Scientist: The target is an acyl-CoA thioesterase from Opitutae: MPSEFSITRTVEFSETDMAGIVHFANFFYWMEACETAFYRSLPVPLVSFVPGQVLGWPRVRVSCDYRVPLRFNDTVGVKLFVKKIGTRSIGYLFQFRKDGVLCAQGEVTAVCVTAGEQGAMVPAPIPEDVRALLQVAPESAWKE

The starting antibody Fv is: VH: EVQLQQSGPELVKPGASVKISCKASGYTFTKYSMNWMKQSPEKSLEWIGEIFIRTGETTDNQKFKAKATLTVDKSSSTAYMQLKSLTSEDSAVYYCARSEIRYWGQGTSVTVSS VL: DIVLTQSPASLAVSLGQRATISCRASESLELIGLNYLQWYQQKPGQPPKVLIYAGSYLASGVPARFSGSGSGTDFSLNIHPVEEDDIAMYFCQQILDDADTFGGGTKLEIK

Folding the sequences together gives this model.
């Protein structure tokens, strides 16, 4: 069961500002790209449009702490950790590294929703078969 | 049909332990977690905790952490709650409920005679 | 801890009239436009039965005379018209955090 996932990317010119530093908002797009790629890597889908199954994972809290600037053409490792699995929510932690140096760290909280009996989005507990696809990362994997 | 059949009433002495069973049928037991609730004689409901059937992991209400132990036997599709060191304050009806807290067992009355 | 306060504790209503039960939360139960609150009916000698999901959605098999309203911290369960079969205890429950919490309950009687 995975507790981690990573992607790499090269910083594009369009992702930088006048100072040549990655604009802070792009870290959120990178977190979403990593999370989506993580979902694609799982053996079964986390999302279904069938009533009574997981409809989606809306994000309810996002944050990012910036430490070391990233620049055009930098190769950035984006690593996702499953930090917490609640009854109705999952917490992810993201680390952004260049050449082993931690440049930024983000957090995302996503909540489980389903289609209610009337077709509207409603809160739902994480189904056990979906929960079984994930494992919480040990604190030692990210805390260093 | 989804059914949760609980064990029968318990009359016990202070300091004893009791183990309540909740046998599930009509669905795939490992697909849903099991919740436990206490309902005191004044009819208030309290959530005791939740057990995830596949892993045996629990999420517990801190108030009940020293009192209640949740376990599961996958082969018999049965969830268990053990209550220990019973006092008169533990006299209540106890319910199991499948996740979404929609399907409930019939309840198990526990009476602790002082 | 999220505290739910139900009022009144007891309510007597004539047949055919409206019963209104209030549930107030110590913090908002609204997240992404969803209300993390449920309503239950418990008839004597029976386990609770869910009536309302997400503050306002009627559960399958529940009569249309039940309705839920409100958002954030203030929620109401309405029964109109009240029928004899509605004599029960009614509970609200928050599902926002993992430590589920119930309201203290409201007893409905027929006058």
């Amino acid at each position: 069961m995975p507790s981690e996932f990573s992607i790499t990317r090269t910083v594009e010119f369009s992702e930088t500002d006048m100072a040549g530093i990655v604009h802070f908002a792009n870290f959120f797009y990178w977190m979403e790209a990593c999370e989506t790629a993580f979902y694609r890597s799982l053996p079964v889908p986390l999302v279904s449009f069938v009533p009574g199954q997981v409809l989606g994972w809306p994000r309810v809290r996002v944050s990012c702490d910036y430490r070391v600037p990233l620049r055009f053409n930098d190769t950035v490792g984006v690593k996702l950790f499953v930090k917490k699995i609640g009854t109705r929510s999952i917490g992810y932690l993201f680390q952004f590294r260049k050449d082993g140096v931690l440049c930024a760290q983000g957090e995302v909280t996503a909540v489980c929703v389903t289609a209610g009996e009337q077709g509207a989005m409603v809160p739902a507990p994480i189904p056990e078969d979906v929960r079984a696809l994930l494992q919480v990362a040990p604190e030692s994997a990210w805390k260093e | 049909e989804v059914q949760l059949q609980q064990s029968g009433p318990e009359l016990v002495k202070p300091g004893a332990s009791v183990k309540i069973s909740c046998k599930a049928s009509g669905y795939t037991f490992t697909k849903y977690s099991m919740n436990w609730m206490k309902q005191s004689p004044e009819k208030s409901l309290e959530w005791i905790g939740e057990i995830f059937i596949r892993t045996g992991e629990t999420t517990d209400n801190q108030k009940f952490k020293a009192k209640a132990t949740l376990t599961v036997d996958k082969s018999s599709s049965t969830a268990y709650m053990q209550l220990k060191s019973l006092t008169s304050e533990d006299s209540a009806v106890y319910y199991c409920a499948r996740s979404e807290i929609r399907y409930w067992g019939q309840g198990t009355s526990v009476t602790v005679s002082s | 801890d999220i505290v739910l306060t139900q009022s009144p504790a007891s309510l007597a209503v004539s047949l055919g009239q409206r019963a209104t039960i209030s549930c107030r939360a110590s913090e908002s139960l609204e997240l992404i436009g969803l209300n993390y609150l449920q309503w239950y009916q418990q008839k004597p000698g029976q386990p609770p039965k869910v009536l309302i999901y997400a503050g306002s959605y009627l559960a399958s098999g529940v009569p249309a005379r039940f309705s839920g309203s409100g958002s954030g911290t203030d929620f109401s369960l309405n029964i109109h018209p009240v029928e004899e079969d509605d004599i029960a205890m009614y509970f609200c429950q928050q599902i926002l955090d993992d430590a589920d919490t119930f309201g203290g309950g409201t007893k409905l009687e027929i006058k």

Where do they meet?

Colleague: At target strands and loops around Arg88 and Pro123, and a helix bearing Glu128 and Arg131. Antibody residues are marked HC (heavy chain) or LC (light chain) and numbered sequentially along each; unmarked residues are the target's. All structures and outcomes are computed, not measured. Each trial builds on the reference, the best design so far.

Scientist: The first trial puts aspartate in place of HC Phe52, tryptophan in place of LC Tyr36, histidine in place of LC Tyr57 and aspartate in place of LC Ile95. Does that raise binding?

Colleague: It doesn't; predicted binding falls sharply. In the reference, these residues rest against Glu128 and Arg131, Pro123, Val122, and Arg88, respectively. The variant has no reliable placement, so its contacts are unknown.

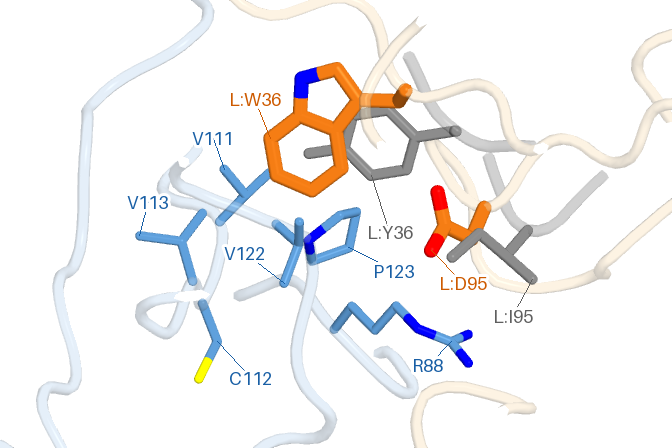
Tryptophan in place of LC Tyr36 and aspartate in place of LC Ile95 near Arg88 and Pro123, with old side chains gray, new ones orange and target residues blue. The close-ups each come from a single predicted structure, whose polar contacts are dashed; a bond that most other predictions lack is treated as absent in the text.

Scientist: Should I expect a boost from threonine in place of HC Glu50, asparagine in place of LC Leu31, and tyrosines in place of LC Leu34 and LC Leu58?

Colleague: No, expect a steep decline, with no dependable pose. HC Glu50 normally hydrogen-bonds to Thr87, while in CDR-L1, LC Leu31 covers Val60 and LC Leu34 covers Met121 through Pro123. More polar replacements may suit that greasy surface poorly.

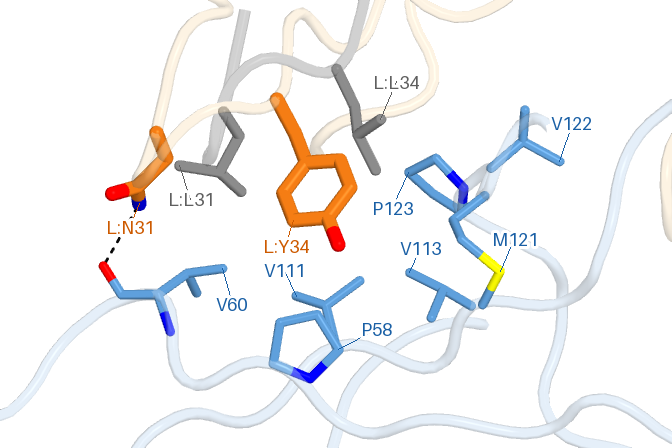
Tyrosine in place of LC Leu34 and asparagine in place of LC Leu31, near Val60 and Pro123.

Scientist: How does lysine in place of HC Thr30, with glutamate in place of HC Phe52, stack up against the reference?

Colleague: Behind it, by prediction. The lysine only grazes Glu128, like the threonine. The CDR-H2 glutamate forms a salt bridge with Arg131 but crowds the like-charged Glu128, and HC Ile53 loses its backbone hydrogen bond there. Repulsion may outweigh the new pairing.

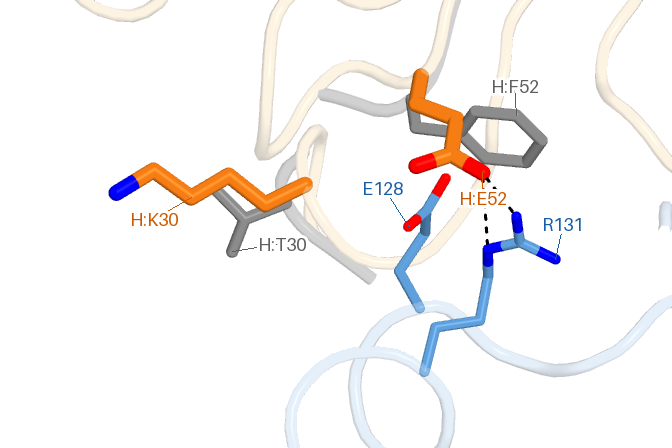
Glutamate in place of HC Phe52 and lysine in place of HC Thr30, with Glu128 and Arg131.

Scientist: Could histidine in place of HC Glu50 and methionine in place of LC Tyr36 weaken the interaction?

Colleague: Yes, the prediction is far weaker, and the pose uncertain. The changes remove Thr87's hydrogen-bond partner and the CDR-L1 ring against Pro123. Aromatic rings often stack well on proline, but either loss could matter.

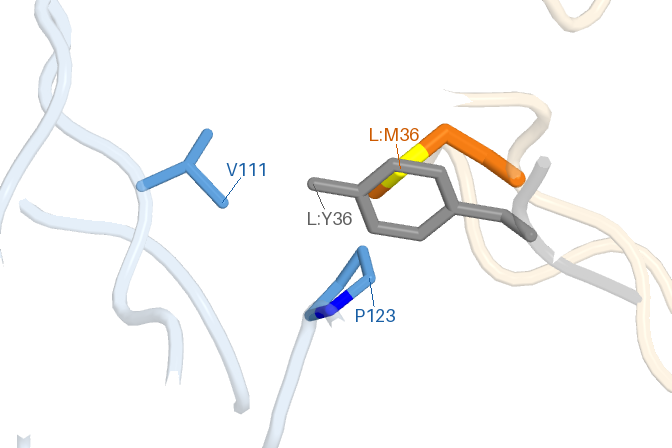
Methionine in place of LC Tyr36, near Val111 and Pro123.

Scientist: Take glutamate in place of LC Tyr57, isoleucine in place of LC Leu58, glutamine in place of LC Ser60 and methionine in place of LC Ile95. Help or hurt?

Colleague: Neither, as modelled. In CDR-L2, the glutamate gives up most of the tyrosine's packing on Gln118, Ala120 and Val122, while the isoleucine gains a backbone hydrogen bond to Gln118. The glutamine and methionine keep backbone bonds to Glu117 and Arg88, which need no particular side chain. The reference stays.

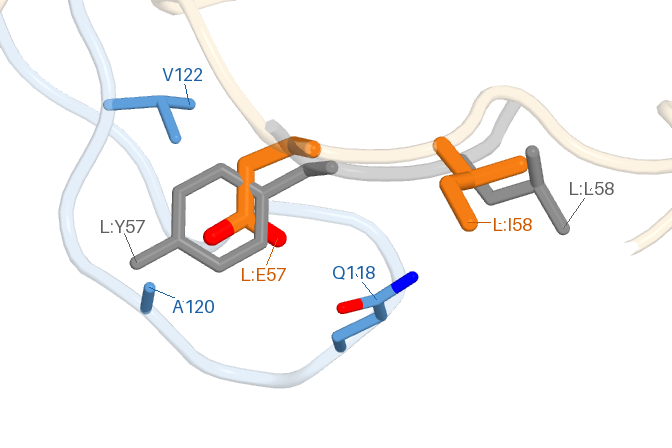
Glutamate in place of LC Tyr57 and isoleucine in place of LC Leu58, beside Gln118, Ala120 and Val122.

Scientist: Is the binder stronger or weaker with serine in place of HC Lys31, lysine in place of HC Arg54, valine in place of HC Thr55 and aspartate in place of HC Glu100?

Colleague: Stronger in the prediction, so this becomes the reference. The salt bridge to Asp129 passes from HC position 31 to the CDR-H2 lysine, which also lies against Glu128 and Ala132. The valine adds nonpolar contact with Ala132. Those gains plausibly outweigh the serine's looser hold on Glu128 and the aspartate's on Pro125.

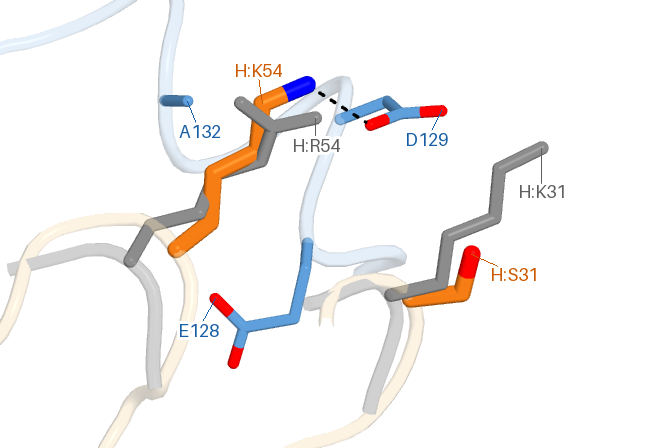
Lysine in place of HC Arg54 and serine in place of HC Lys31, by Glu128, Asp129 and Ala132.

Scientist: Say whether tyrosine in place of LC Leu34, with isoleucine in place of LC Leu58, raises binding.

Colleague: It doesn't; computed binding drops a long way. The tyrosine keeps the leucine's contacts and adds Val113, so contacts alone don't explain this. The peripheral isoleucine appeared earlier in a level variant, which makes me suspect the bulky ring.

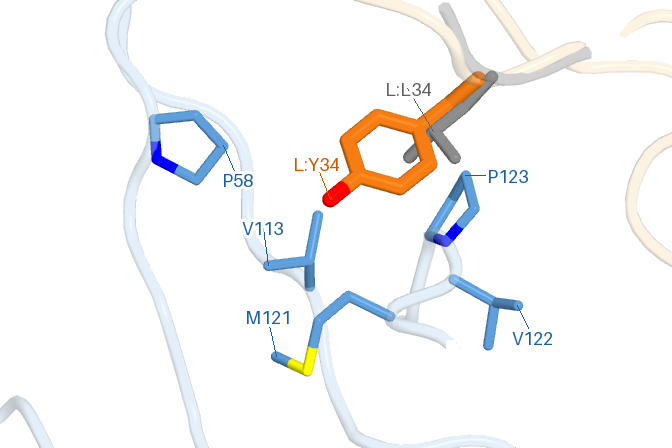
Tyrosine in place of LC Leu34, among Val113, Met121, Val122 and Pro123.

Scientist: Should I expect asparagine in place of LC Tyr36 and glycine in place of LC Leu58 to boost binding?

Colleague: No, expect a large decline, without a trustworthy pose. Asparagine offers Pro123 little nonpolar surface. LC Leu58 only brushes Glu117 and Gln118, though glycine could loosen its loop.

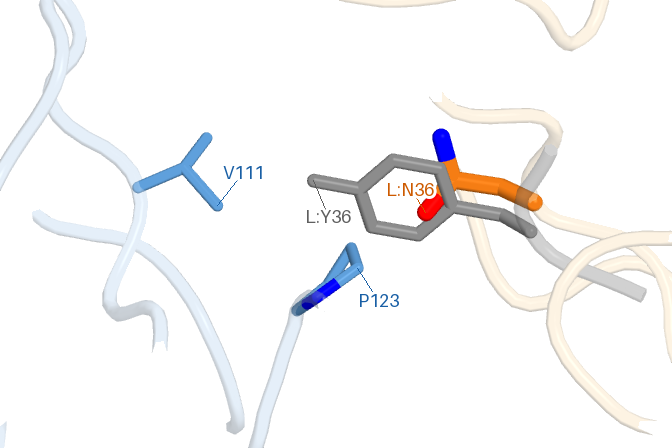
Asparagine in place of LC Tyr36, near Val111 and Pro123.

Scientist: How does lysine in place of LC Asn35, with glutamine in place of LC Ile95, compare?

Colleague: It is predicted to come out ahead, and both changes carry forward. The lysine just reaches Pro123, the CDR-L3 glutamine preserves the packing and backbone bond with Arg88, and LC Leu34 gains Val113. CDR-L1 may be settling more snugly.

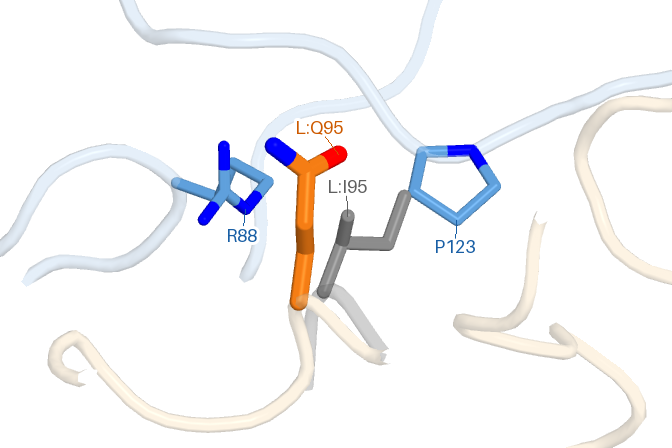
Glutamine in place of LC Ile95, with Arg88 and Pro123.

Scientist: Could phenylalanine in place of HC Ile53, glycine in place of LC Leu34, phenylalanine in place of LC Tyr36 and serine in place of LC Gln95 weaken the interaction?

Colleague: Yes, severely in the model, which finds no convincing arrangement. Glycine strips away the side chain covering Val113 through to Pro123, but the other changes alter residues touching Glu128 and Arg88, so blame is unclear.

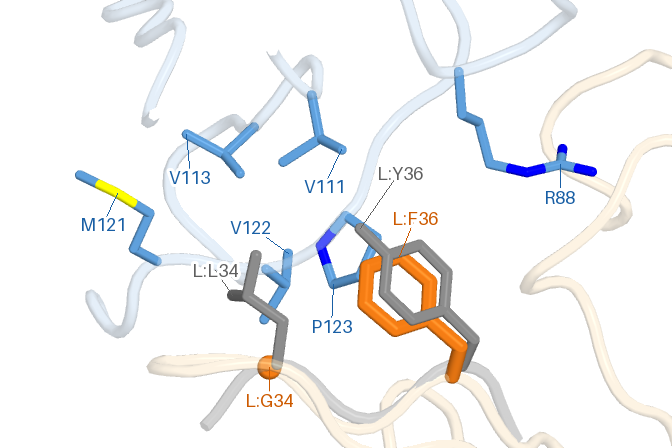
Phenylalanine in place of LC Tyr36 and glycine in place of LC Leu34, overlaid on the reference pose near Arg88, Val113 and Pro123.

Scientist: Do proline in place of HC Ser31, isoleucine in place of LC Leu34, aspartate in place of LC Leu58 and arginine in place of LC Gln95 help or hurt?

Colleague: They are predicted to hurt badly. Isoleucine, branching nearer the backbone, misses Val113 and Val122. The arginine brings positive charge beside Arg88, and HC Lys54 loses its salt bridge with Asp129. Any of these could contribute.

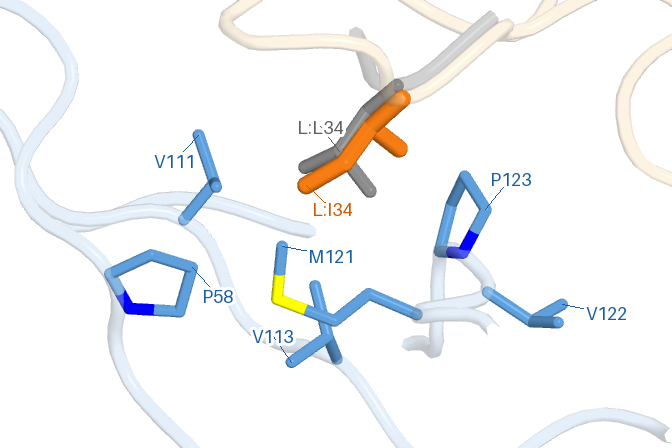
Isoleucine in place of LC Leu34, near Val113, Met121, Val122 and Pro123.

Scientist: Stronger or weaker with phenylalanines in place of LC Tyr36 and LC Tyr53, valine in place of LC Leu58 and serine in place of LC Ala59?

Colleague: Much weaker, by prediction. LC Tyr53, a framework residue, hydrogen-bonds to the Glu117 backbone and leans on Val122; phenylalanine does neither. The ring at LC position 36 keeps Pro123 but trades Arg88 for Val111, and the other two lose faint contacts. The hydroxyls may help position both rings.

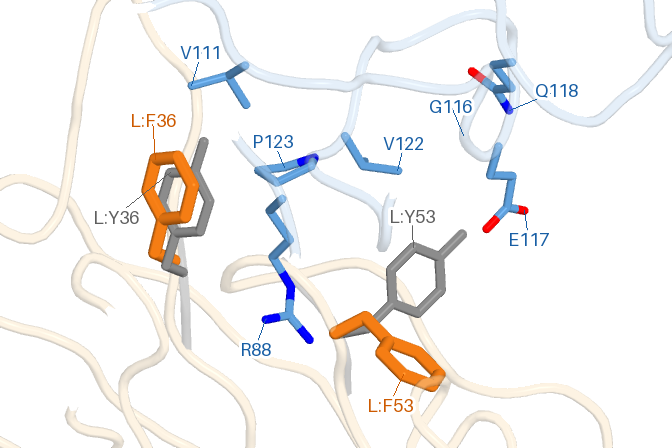
Phenylalanines in place of LC Tyr36 and LC Tyr53, with Arg88, Val111, Glu117 and Pro123.

Scientist: Does binding rise with isoleucine in place of LC Leu34, phenylalanine in place of LC Tyr36, glutamine in place of LC Tyr53 and serine in place of LC Asp100?

Colleague: No, modelled binding falls. The isoleucine picks up Pro58 but again misses Val113 and Val122, the phenylalanine again leaves Arg88, and the glutamine makes no bond to Glu117. The serine loses only slight contact with Arg88.

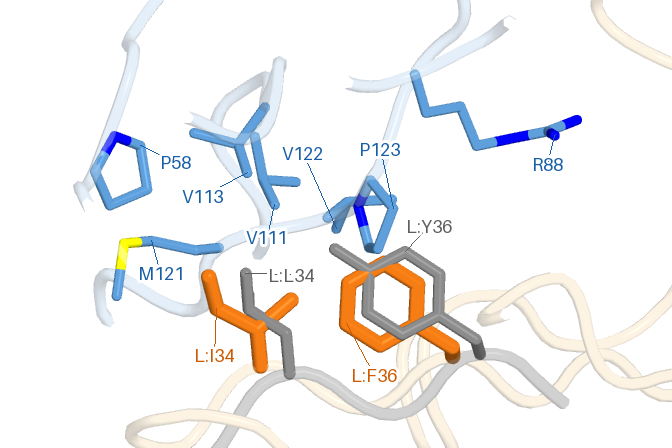
Isoleucine in place of LC Leu34 and phenylalanine in place of LC Tyr36, near Pro58, Val111 and Pro123.

Scientist: Should I expect a boost from glycine in place of HC Ser33, glutamine in place of HC Glu57, threonine in place of LC Asp97 and proline in place of LC Asp100?

Colleague: Yes, a boost is predicted, making this the reference. None touches the target much, yet HC Ser31 gains a backbone hydrogen bond with Glu128, HC Ser99 gains one with Arg88, and HC Val55 reaches Arg131. Altered loop shape or reduced negative charge may act indirectly.

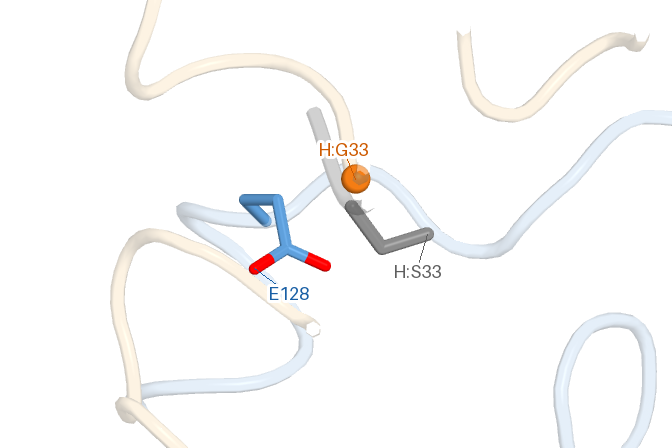
Glycine in place of HC Ser33, near Glu128.

Scientist: How do alanine in place of HC Ser31, methionine in place of LC Leu34, phenylalanine in place of LC Tyr53 and arginine in place of LC Asp98 stack up?

Colleague: Far behind in the prediction, with no settled pose. LC Asp98 in CDR-L3 pairs with Lys84 and hydrogen-bonds to the Thr87 backbone, so arginine could turn attraction into repulsion. The LC Tyr53 hydroxyl and LC Leu34 also go, clouding the cause.

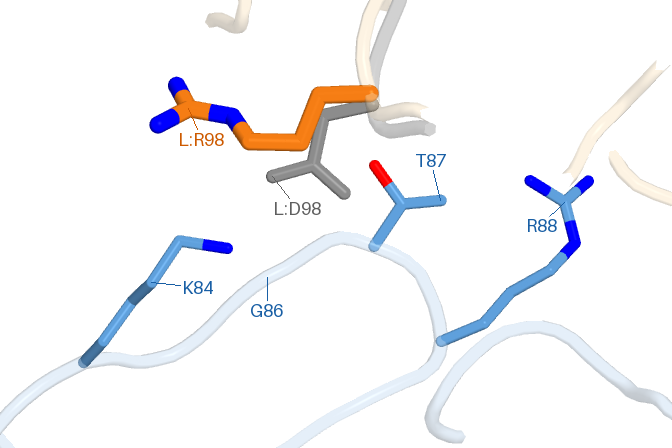
Arginine in place of LC Asp98, overlaid on the reference pose beside Lys84, Gly86 and Thr87.

Scientist: Could lysine in place of HC Tyr32 and aspartate in place of HC Phe52 weaken the interaction?

Colleague: Yes, a large loss is predicted. The lysine merely skims Glu128, as the tyrosine does. Like the earlier glutamate, the aspartate pairs with Arg131 but sits close to Glu128, and HC Val55 loses Arg131 and Ala132. An uncharged ring seems to suit this mixed-charge spot better.

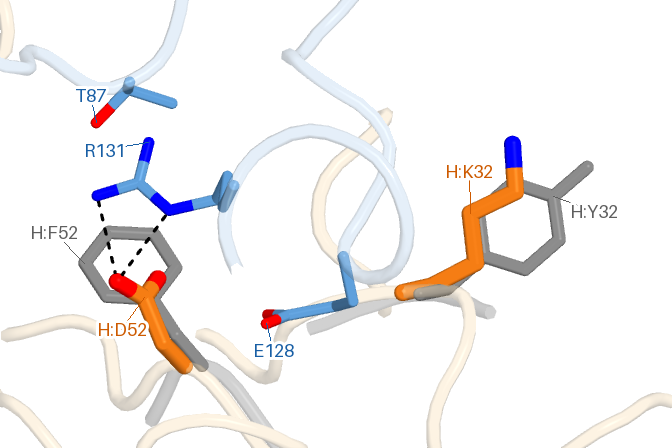
Aspartate in place of HC Phe52 and lysine in place of HC Tyr32, with Glu128 and Arg131.

Scientist: Do isoleucines in place of HC Val55, LC Tyr57 and LC Gln95, with phenylalanine in place of HC Ile101, help or hurt?

Colleague: Neither; predicted binding stays about level. The isoleucines at HC position 55 and LC position 95 keep their predecessors' partners, while the other trades Gln118, Ala120 and Val122 for Glu117. The phenylalanine grazes Arg88, which LC Tyr36 no longer contacts. The reference stands.

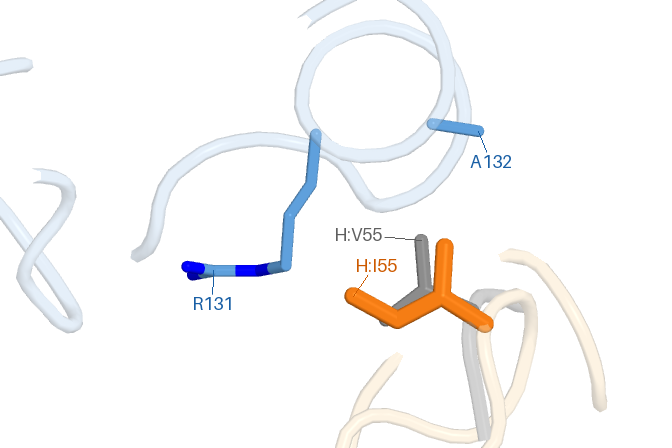
Isoleucine in place of HC Val55, against Arg131 and Ala132.

Scientist: Which design is best overall?

Colleague: The one combining trials 6, 9 and 14, predicted to bind far better than the start, with a confidently modelled interface: VH: EVQLQQSGPELVKPGASVKISCKASGYTFTSYGMNWMKQSPEKSLEWIGEIFIKVGQTTDNQKFKAKATLTVDKSSSTAYMQLKSLTSEDSAVYYCARSDIRYWGQGTSVTVSS VL: DIVLTQSPASLAVSLGQRATISCRASESLELIGLKYLQWYQQKPGQPPKVLIYAGSYLASGVPARFSGSGSGTDFSLNIHPVEEDDIAMYFCQQQLTDAPTFGGGTKLEIK

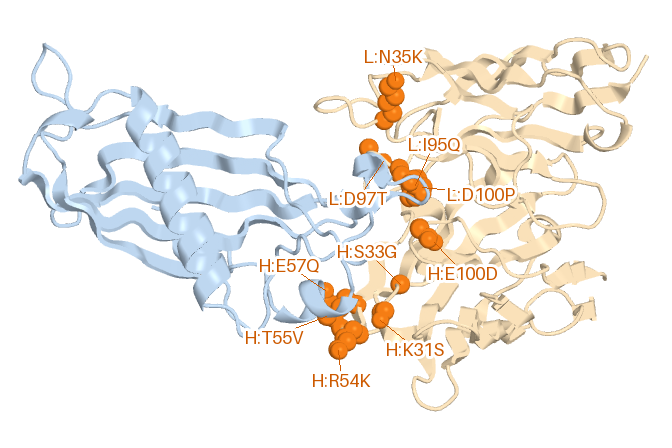
The final complex, with the target pale blue, the binder pale orange and side chains differing from the start as orange spheres.

Scientist: So what does this target want?

Colleague: The predictions favor LC Leu34 and LC Tyr36 over the nonpolar patch around Pro123, LC Tyr53 bonding to the Glu117 backbone, and HC Phe52 against Arg131. Every variant replacing one of them fares worse, though always alongside other changes.

They also favor HC Lys54 beside Asp129, an aliphatic side chain at HC position 55 over Ala132, LC Asp98 beside Lys84, and HC Glu50 left intact. LC position 95 accepts glutamine, isoleucine or methionine against Arg88, and LC Tyr57 appears replaceable. They argue against acids at HC position 52, charges at LC position 95, and reshaping LC Leu34, even when a replacement adds contact.